Mutations in a minibinder against a bacterial DUF1641 domain-containing protein

The starting design is a 66-residue minibinder with three helices. It has no reliably defined position on its target, a bacterial DUF1641 domain-containing protein. All structures and binding outcomes here are computer predictions, not measurements.

Target sequence: MVEKLKEDLTNNLEKALSTKELKEDEVKKTVAAVVEKFKDEIKPENIEEITDYLLQETKRITTKLGYDAGKVSSVVVEGFKEGLEIAGKGKELVKEFVKVSARSAKKAGLEMMKLPLTFFSSFIEGLKEK

Starting design: SPILEFVKDNLDSMSRSELKRLENILYGIVARRAYENPGEPPSEFEKEVDDLIDATIAQIKKVDSQ

Co-folded model of the target and the binder:
């Protein structure tokens, strides 16, 4: 059952975001720790349900506290992914989470992260200079 | 893709931090496609990205075992 996981995500996310200023690394680590704690509850058949809940709660909490929902959602997704990787989940579950998180963000009206193509070009240029 | 082939040929010369950064960039490409093209089957380019993710993870494991 994923209800305890969902409860812990909400409680820890509210705690990590209820600070004087946004601490992105702390939010990321907090989400990753919850994911690692409940690693046996996270499966391909429930990852979309968990992800939808995560992003809906992130939007609710950030709206209540006055944070940028898109920015915090990006940090939360990164923390969740890191947690899956630390927990030793296979690449197929991590890939599915990343795909679902993008669709769940779109459903929630959250802005898409704009990193991949710009960072890829810069990364390639750096690699060639070595 | 010539660019993806270049990256694949240079994995063994990358530091662990460079490999981890590459991995995150590649997952970001997967996420952006899912956002822009909901429900569409993977293109040939995206299958090349998936293969490069596999290779990058394998290289990280190799580095971690040394």
């Amino acid at each position: 059952m994923v209800e305890k996981l969902k409860e812990d995500l909400t409680n820890n996310l509210e705690k990590a975001l209820s600070t004087k200023e946004l601490k992105e690394d702390e939010v990321k680590k907090t989400v990753a720790a919850v994911v690692e704690k409940f690693k046996d509850e996270i499966k391909p058949e429930n990852i979309e349900e968990i992800t939808d809940y995560l992003l809906q709660e992130t939007k609710r909490i950030t709206t209540k506290l006055g944070y940028d929902a898109g920015k915090v959602s990006s940090v939360v997704v990164e923390g969740f992914k890191e947690g899956l990787e630390i927990a030793g989940k296979g690449k197929e579950l991590v890939k599915e989470f990343v795909k679902v998180s993008a669709r769940s963000a779109k459903k929630a009206g959250l802005e898409m992260m704009k990193l991949p193509l710009t960072f890829f070009s810069s990364f390639i240029e750096g690699l060639k200079e070595k | 893709s010539p660019i993806l082939e270049f990256v694949k040929d240079n994995l063994d010369s990358m530091s662990r931090s460079e490999l981890k950064r590459l991995e995150n960039i590649l997952y970001g490409i997967v996420a952006r496609r899912a956002y822009e093209n909901p429900g569409e089957p993977p293109s040939e380019f995206e299958k090349e990205v998936d293969d490069l993710i596999d290779a990058t993870i394998a290289q990280i494991k190799k580095v971690d075992s040394q």

Each variant carries mutations in the binder and is compared with the reference, the best design so far, which is initially the starting design.

1. Y35F+D54E makes predicted binding weaker. Position 35 in helix 2 loses its hydroxyl, and the acidic side chain at position 54 in helix 3 grows by one carbon. Neither design has a dependable placement on the target, so contacts cannot explain the loss. The starting design remains the reference.

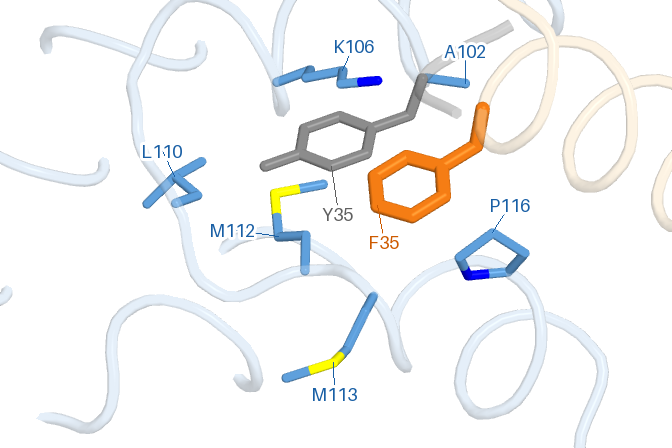
Y35F near target Ala102, Lys106, Leu110 and Met112, with the old side chain in gray, the new one in orange and target residues in blue. Throughout, dashed lines are the polar contacts of just the one model drawn; the text goes by what most predictions agree on, which may be fewer bonds.

2. K20N+D54L is expected to hurt. It removes a positive charge from helix 2 and turns an acid in helix 3 into a hydrophobic residue. How the binder sits is still uncertain, which leaves the cause open, and both mutations are dropped.

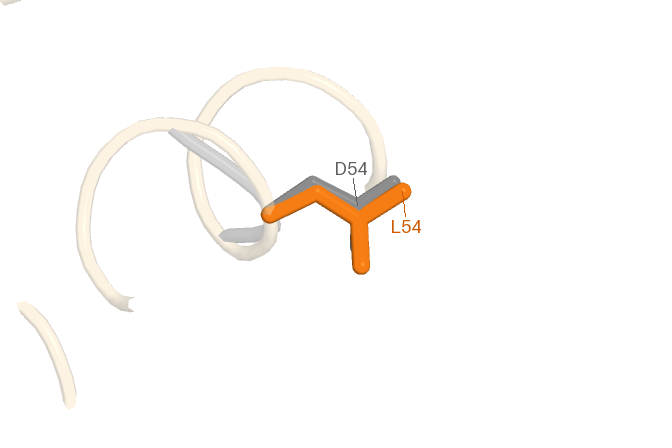
D54L, with the old binder overlaid on the new pose and no target residue near enough to draw.

3. With Y27M+A31L, the modelled interaction gets weaker. On neighbouring turns of helix 2, a flexible methionine replaces an aromatic ring and leucine replaces a small alanine. There is no trustworthy interface in which to judge either mutation, and the reference stays.

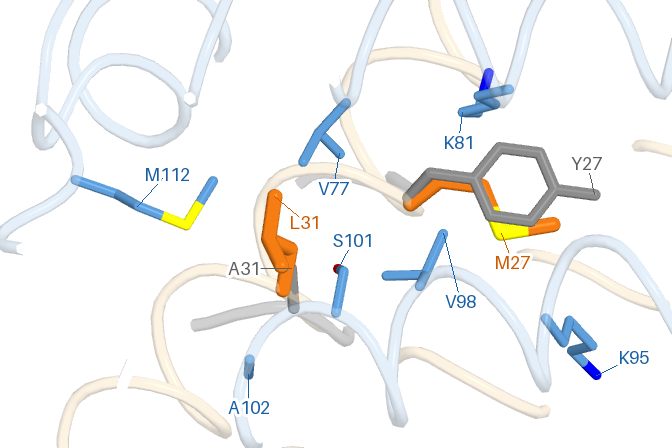
Y27M+A31L with target residues including Lys81, Lys95, Val98 and Ala102.

4. I25L+I29L leaves predicted binding about the same. Both helix 2 side chains keep their size and hydrophobic character and change only their branching, which may be why little happens. The binder's placement remains unresolved, and the isoleucines are retained.

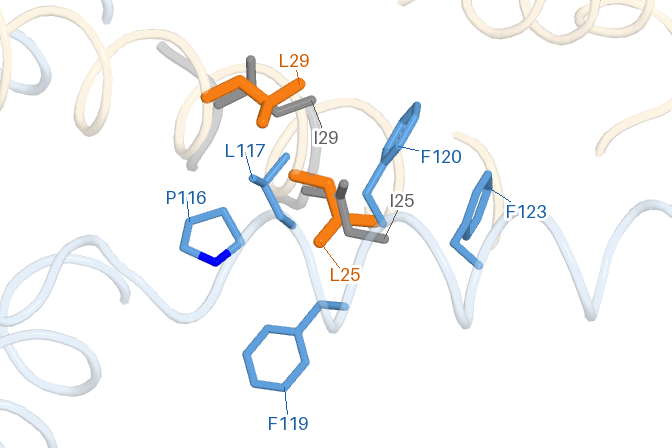
I25L+I29L beside target Pro116, Leu117, Phe119, Phe120 and Phe123.

5. Y27K+A31W is expected to reduce affinity. Helix 2 receives a positive charge in place of tyrosine and a bulky indole in place of alanine. The complex is too uncertain to show whether charge or bulk is responsible, and neither mutation is kept.

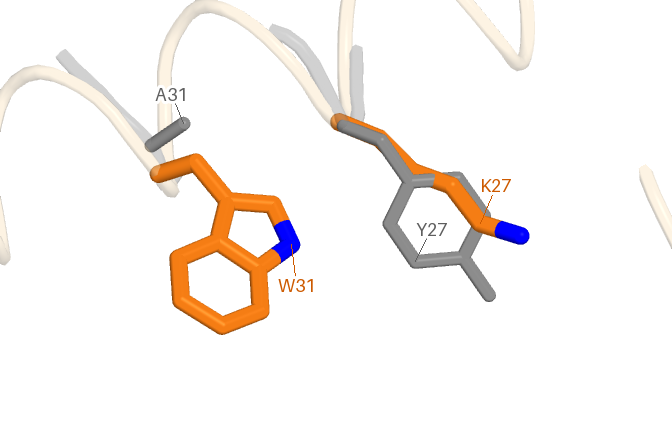
Y27K+A31W, with the old binder superimposed on the new pose and no target residue within drawing distance.

6. For R21E+Y35W, the modelled interaction is essentially unchanged. The pair reverses a charge early in helix 2 and enlarges an aromatic ring near its end. The binder still lacks a clear binding mode, and the starting design continues as the reference.

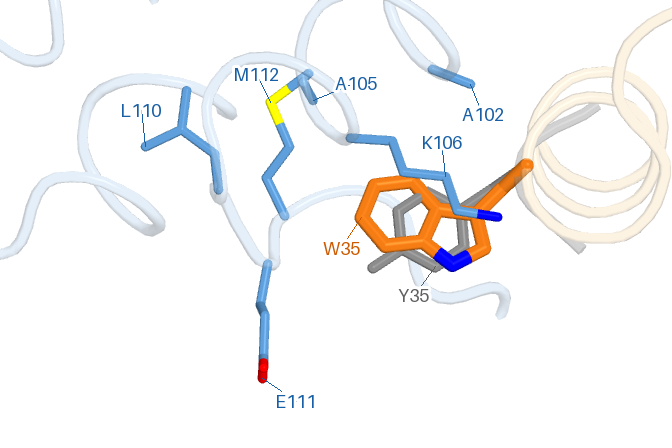
Y35W with target residues including Ala102, Lys106, Glu111 and Met112.

7. I3E+R32L gives stronger predicted binding and becomes the reference. The binder now takes a defined position, with Glu3 in helix 1 against target Ile124 and Leu32 in helix 2 against target Lys114 and Leu117. Leucine plausibly suits this spot because it can pack with a hydrophobic neighbour and with the carbon chain of a lysine, whose charge would repel arginine. The two mutations arrive together, however, so their contributions cannot be separated.

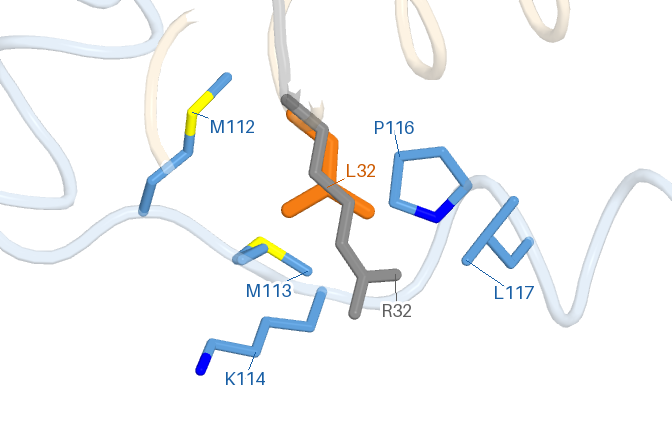
R32L beside target Met112, Met113, Lys114, Pro116 and Leu117.

8. With L22V+D54E, predicted binding is much weaker. In the reference, binder Leu22 in helix 2 rests on target Phe123, while binder Asp54 forms salt bridges with target Lys91 and Lys95, close to the like charge of target Glu92. The variant loses its defined placement altogether and is discarded. Valine is shorter than leucine and less favourable in a helix, and glutamate may put its charge in a poorer spot, so either could contribute.

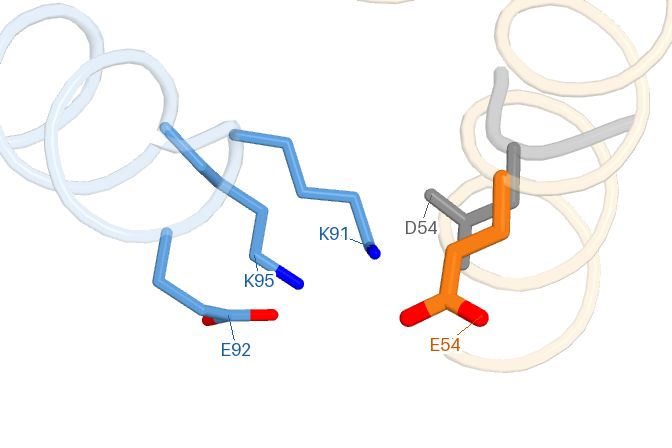
D54E near target Lys91, Glu92 and Lys95.

9. S17A+R33E is expected to enhance affinity, and both mutations are carried forward. Neither helix 2 position makes a consistent target contact before or after. Elsewhere, binder Lys20 gains a salt bridge to target Glu85, binder Asn24 a hydrogen bond to target Lys81, and binder Ala31 a contact with target Val98, while helix 3 loses contacts with target Lys95. The benefit is probably indirect: alanine favours a helix, and a more negative binder may suit this lysine-rich surface.

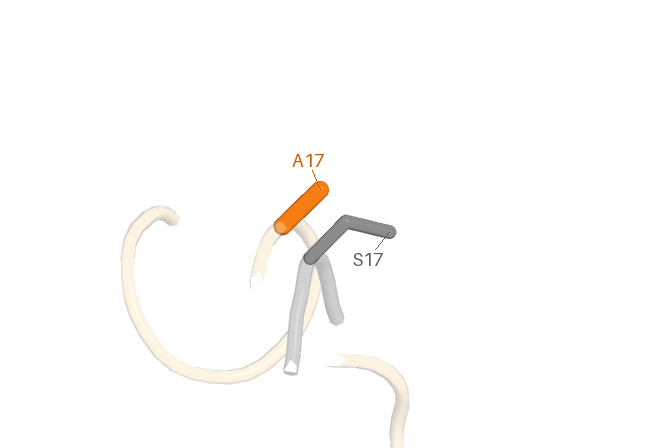
S17A, with no target residue close enough to be shown.

10. L32M+D54Y makes the modelled interaction far weaker and is not kept. Binder Met32 still touches target Leu117 and also reaches Pro116. Binder Tyr54 lies against target Lys91, Glu92 and Lys95 and hydrogen-bonds to the last two. However, the salt bridges from binder positions 50 and 54 to target Lys91 disappear, as do the recently gained contacts of binder Asn24 and Ala31. The new contacts may be a poor exchange for that charge pairing, though methionine could share the blame.

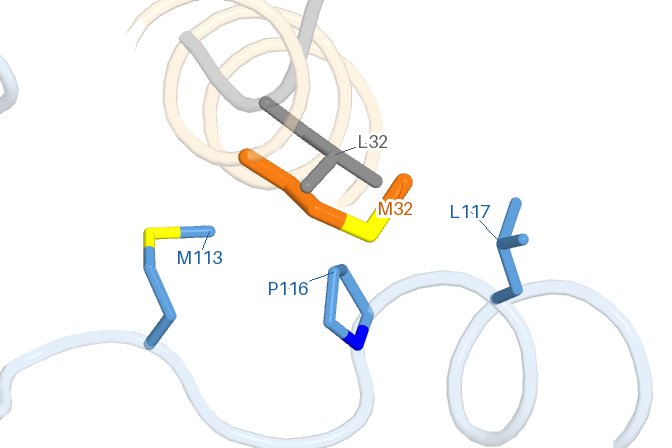
L32M beside target Met113, Pro116 and Leu117.

11. V30I is expected to help, and it joins the reference. In helix 2, binder Val30 contacts target Lys95 and Lys99, whereas Ile30 contacts target Val98 and Lys99. As the only mutation, it accounts for the gain. The extra carbon probably fills the space against the target helix better while keeping the side chain branched and hydrophobic.

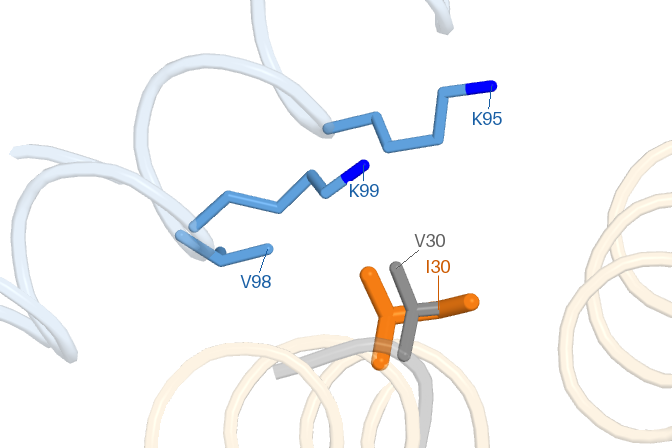
V30I next to target Lys95, Val98 and Lys99.

12. R21E+I57R weakens predicted binding, so the reference stands. Binder position 21 still contacts target Phe123, and position 57 in helix 3 still contacts target Lys91, but binder Leu26 loses touch with target Phe120. Arginine brings a positive charge next to that lysine, where isoleucine offers only a nonpolar surface. Repulsion is a plausible cause, although the effect of R21E is not isolated.

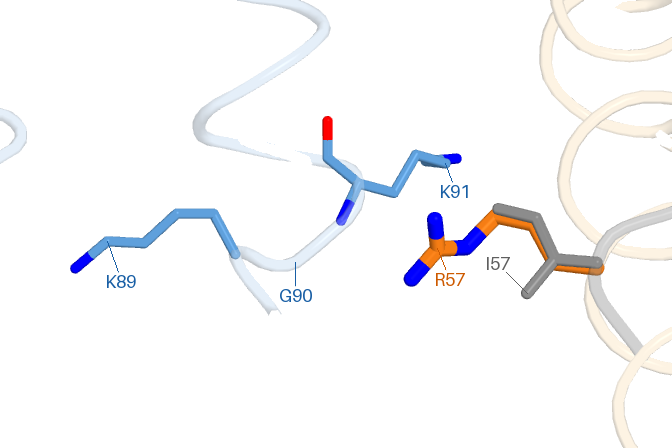
I57R near target Lys89, Gly90 and Lys91.

13. E46W is expected to reduce affinity sharply and is rejected. Binder Glu46 in helix 3 forms a salt bridge with target Lys99, and tryptophan can only lie against that lysine. Binder Lys20, Asn24 and Ala31 also lose their contacts, while binder Asp54 gains a salt bridge with target Lys95 but comes near the like charge of target Glu92. This single mutation suggests that the acid at position 46 helps align the wider interface, a job a large neutral ring does not do.

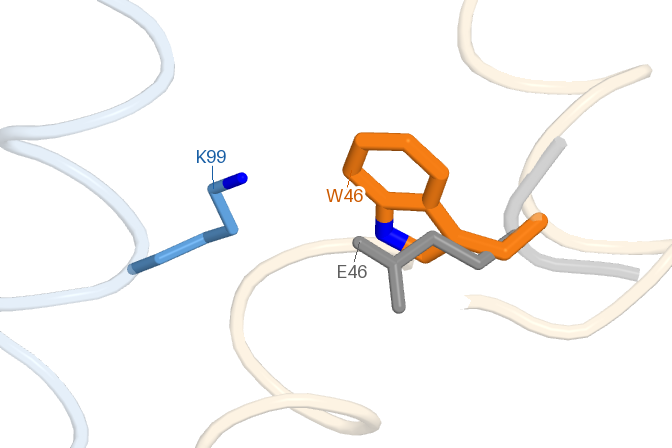
E46W beside target Lys99.

14. With S13Y+Y27M, the modelled interaction gets weaker, and neither mutation is retained. Binder Ser13 in helix 1 has a backbone hydrogen bond with target Lys130, which Tyr13 only grazes. Binder Met27 keeps the tyrosine's contacts with target Lys81, Lys95 and Val98 but misses Val94. Binder Asp50 also loses its bonds to target Lys91, although other helix 3 residues pick up target Lys95. The broad ring may fill its site better than methionine, but the lost hydrogen bond at position 13 could matter too.

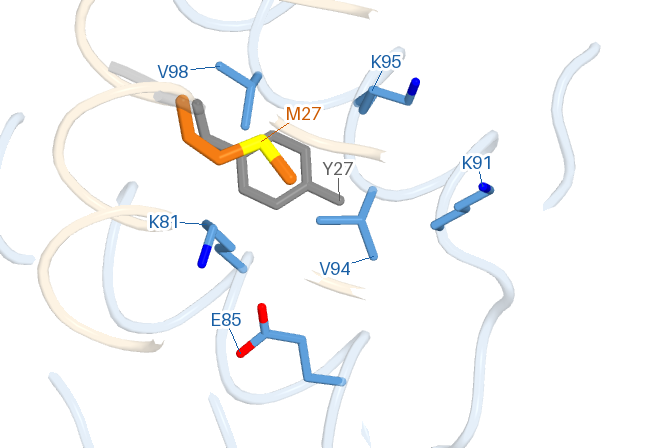
Y27M among target residues including Lys81, Val94, Lys95 and Val98.

15. G39Y+I53L strengthens predicted binding, and this variant becomes the reference. Binder Gly39, in the loop after helix 2, has no lasting target contact, and Tyr39 merely brushes target Lys107. Binder Leu53 in helix 3 sits against target Lys91, as isoleucine does. Meanwhile, binder Leu26 loses target Phe120, and binder Tyr27 and Ile30 lose target Val98. These contacts do not explain the improvement.

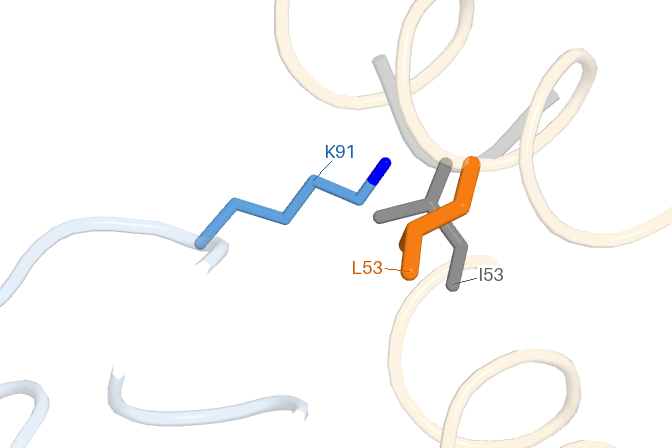
I53L beside target Lys91.

16. L32F+A34M is expected to hurt considerably, and the reference is unchanged. Binder Leu32 nestles among target Met112, Lys114 and Leu117, whereas phenylalanine touches only target Pro116. Further along helix 2, binder Met34 keeps alanine's contact with target Lys99 and adds Ala102. Despite some new packing elsewhere, the salt bridges from binder Glu46 to target Lys99 and from binder Asp50 to target Lys91 are lost. One or both larger side chains may shift the binder enough to separate these pairs.

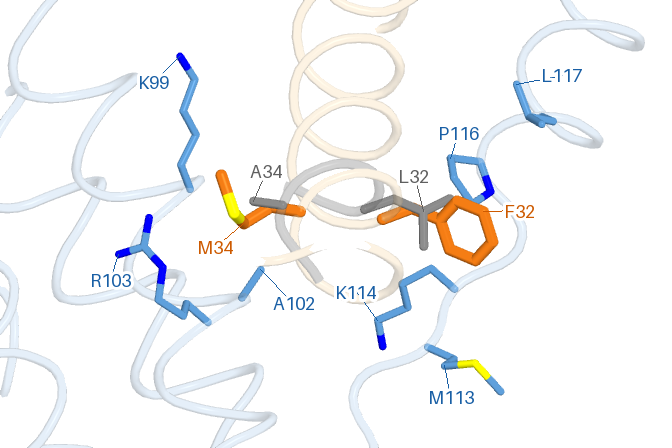
L32F+A34M with target residues including Lys99, Ala102, Lys114, Pro116 and Leu117.

17. V7Y makes predicted binding much weaker and is not carried forward. Binder Val7 in helix 1 fits against target Phe120 and Ile124, while tyrosine contacts target Phe123 instead. Its neighbours suffer too: binder Glu3 and Phe6 lose target Ile124, and binder Leu4 loses target Phe120. The large ring with its polar tip probably cannot fit where valine does, and so displaces helix 1 from this hydrophobic patch.

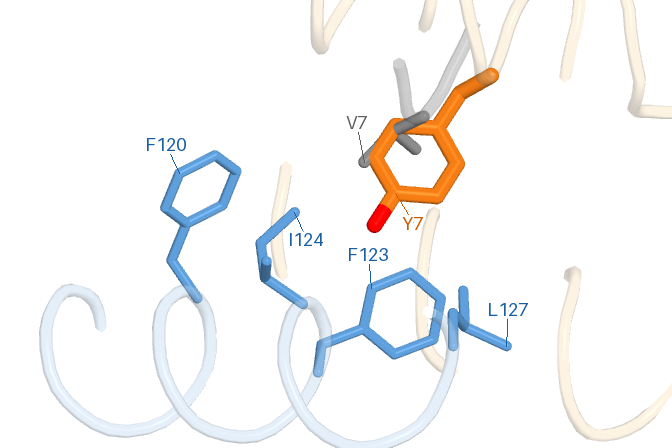
V7Y near target Phe120, Phe123, Ile124 and Leu127.

The best design overall is variant 15, which carries I3E+S17A+V30I+R32L+R33E+G39Y+I53L. Its predicted binding is far stronger than that of the starting design, and its interface is modelled with confidence.

Final design: SPELEFVKDNLDSMSRAELKRLENILYGIIALEAYENPYEPPSEFEKEVDDLLDATIAQIKKVDSQ

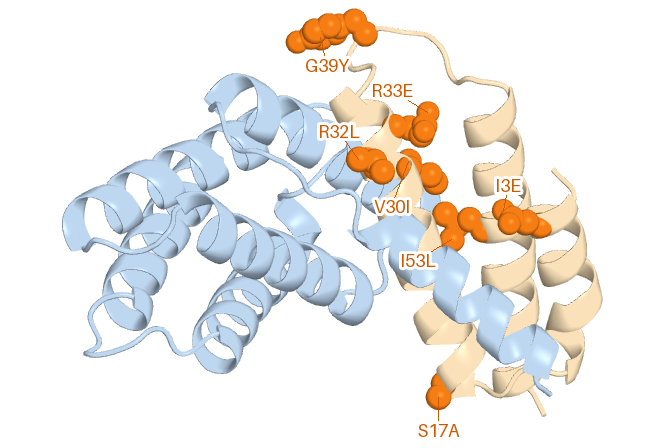
The whole final complex, with the target in pale blue, the binder in pale orange and side chains that differ from the start as orange spheres.

The predictions favour a binder that covers the target's hydrophobic patch, from Pro116 to Leu127, with closely fitting nonpolar side chains. Binder Leu4, Phe6, Val7, Met14, Leu22, Ile25 and Ile29 supply this surface, and position 7 does far better with a compact valine than with tyrosine. At the edge of the patch, binder Leu32 meets target Met112, Lys114 and Leu117. Helix 2 also holds the target's Val94 to Lys106 stretch through aromatic Tyr27 and Tyr35, small Ala31 and Ala34, and Ile30, which is preferred to valine.

They also favour acids facing the target's lysines. Binder Glu46 pairs with target Lys99, binder Asp50 with target Lys91 and Lys95, and binder Asp54 with target Lys91, whose side chain is also contacted by the binder's nonpolar Leu53 and Ile57. The clearest things to avoid are tyrosine at binder position 7 and tryptophan at position 46, each tested alone. Paired mutations argue less firmly against replacing binder Asp54 or Tyr27, shortening Leu22, enlarging Ala31, Leu32 or Ala34, and placing a positive charge at position 57.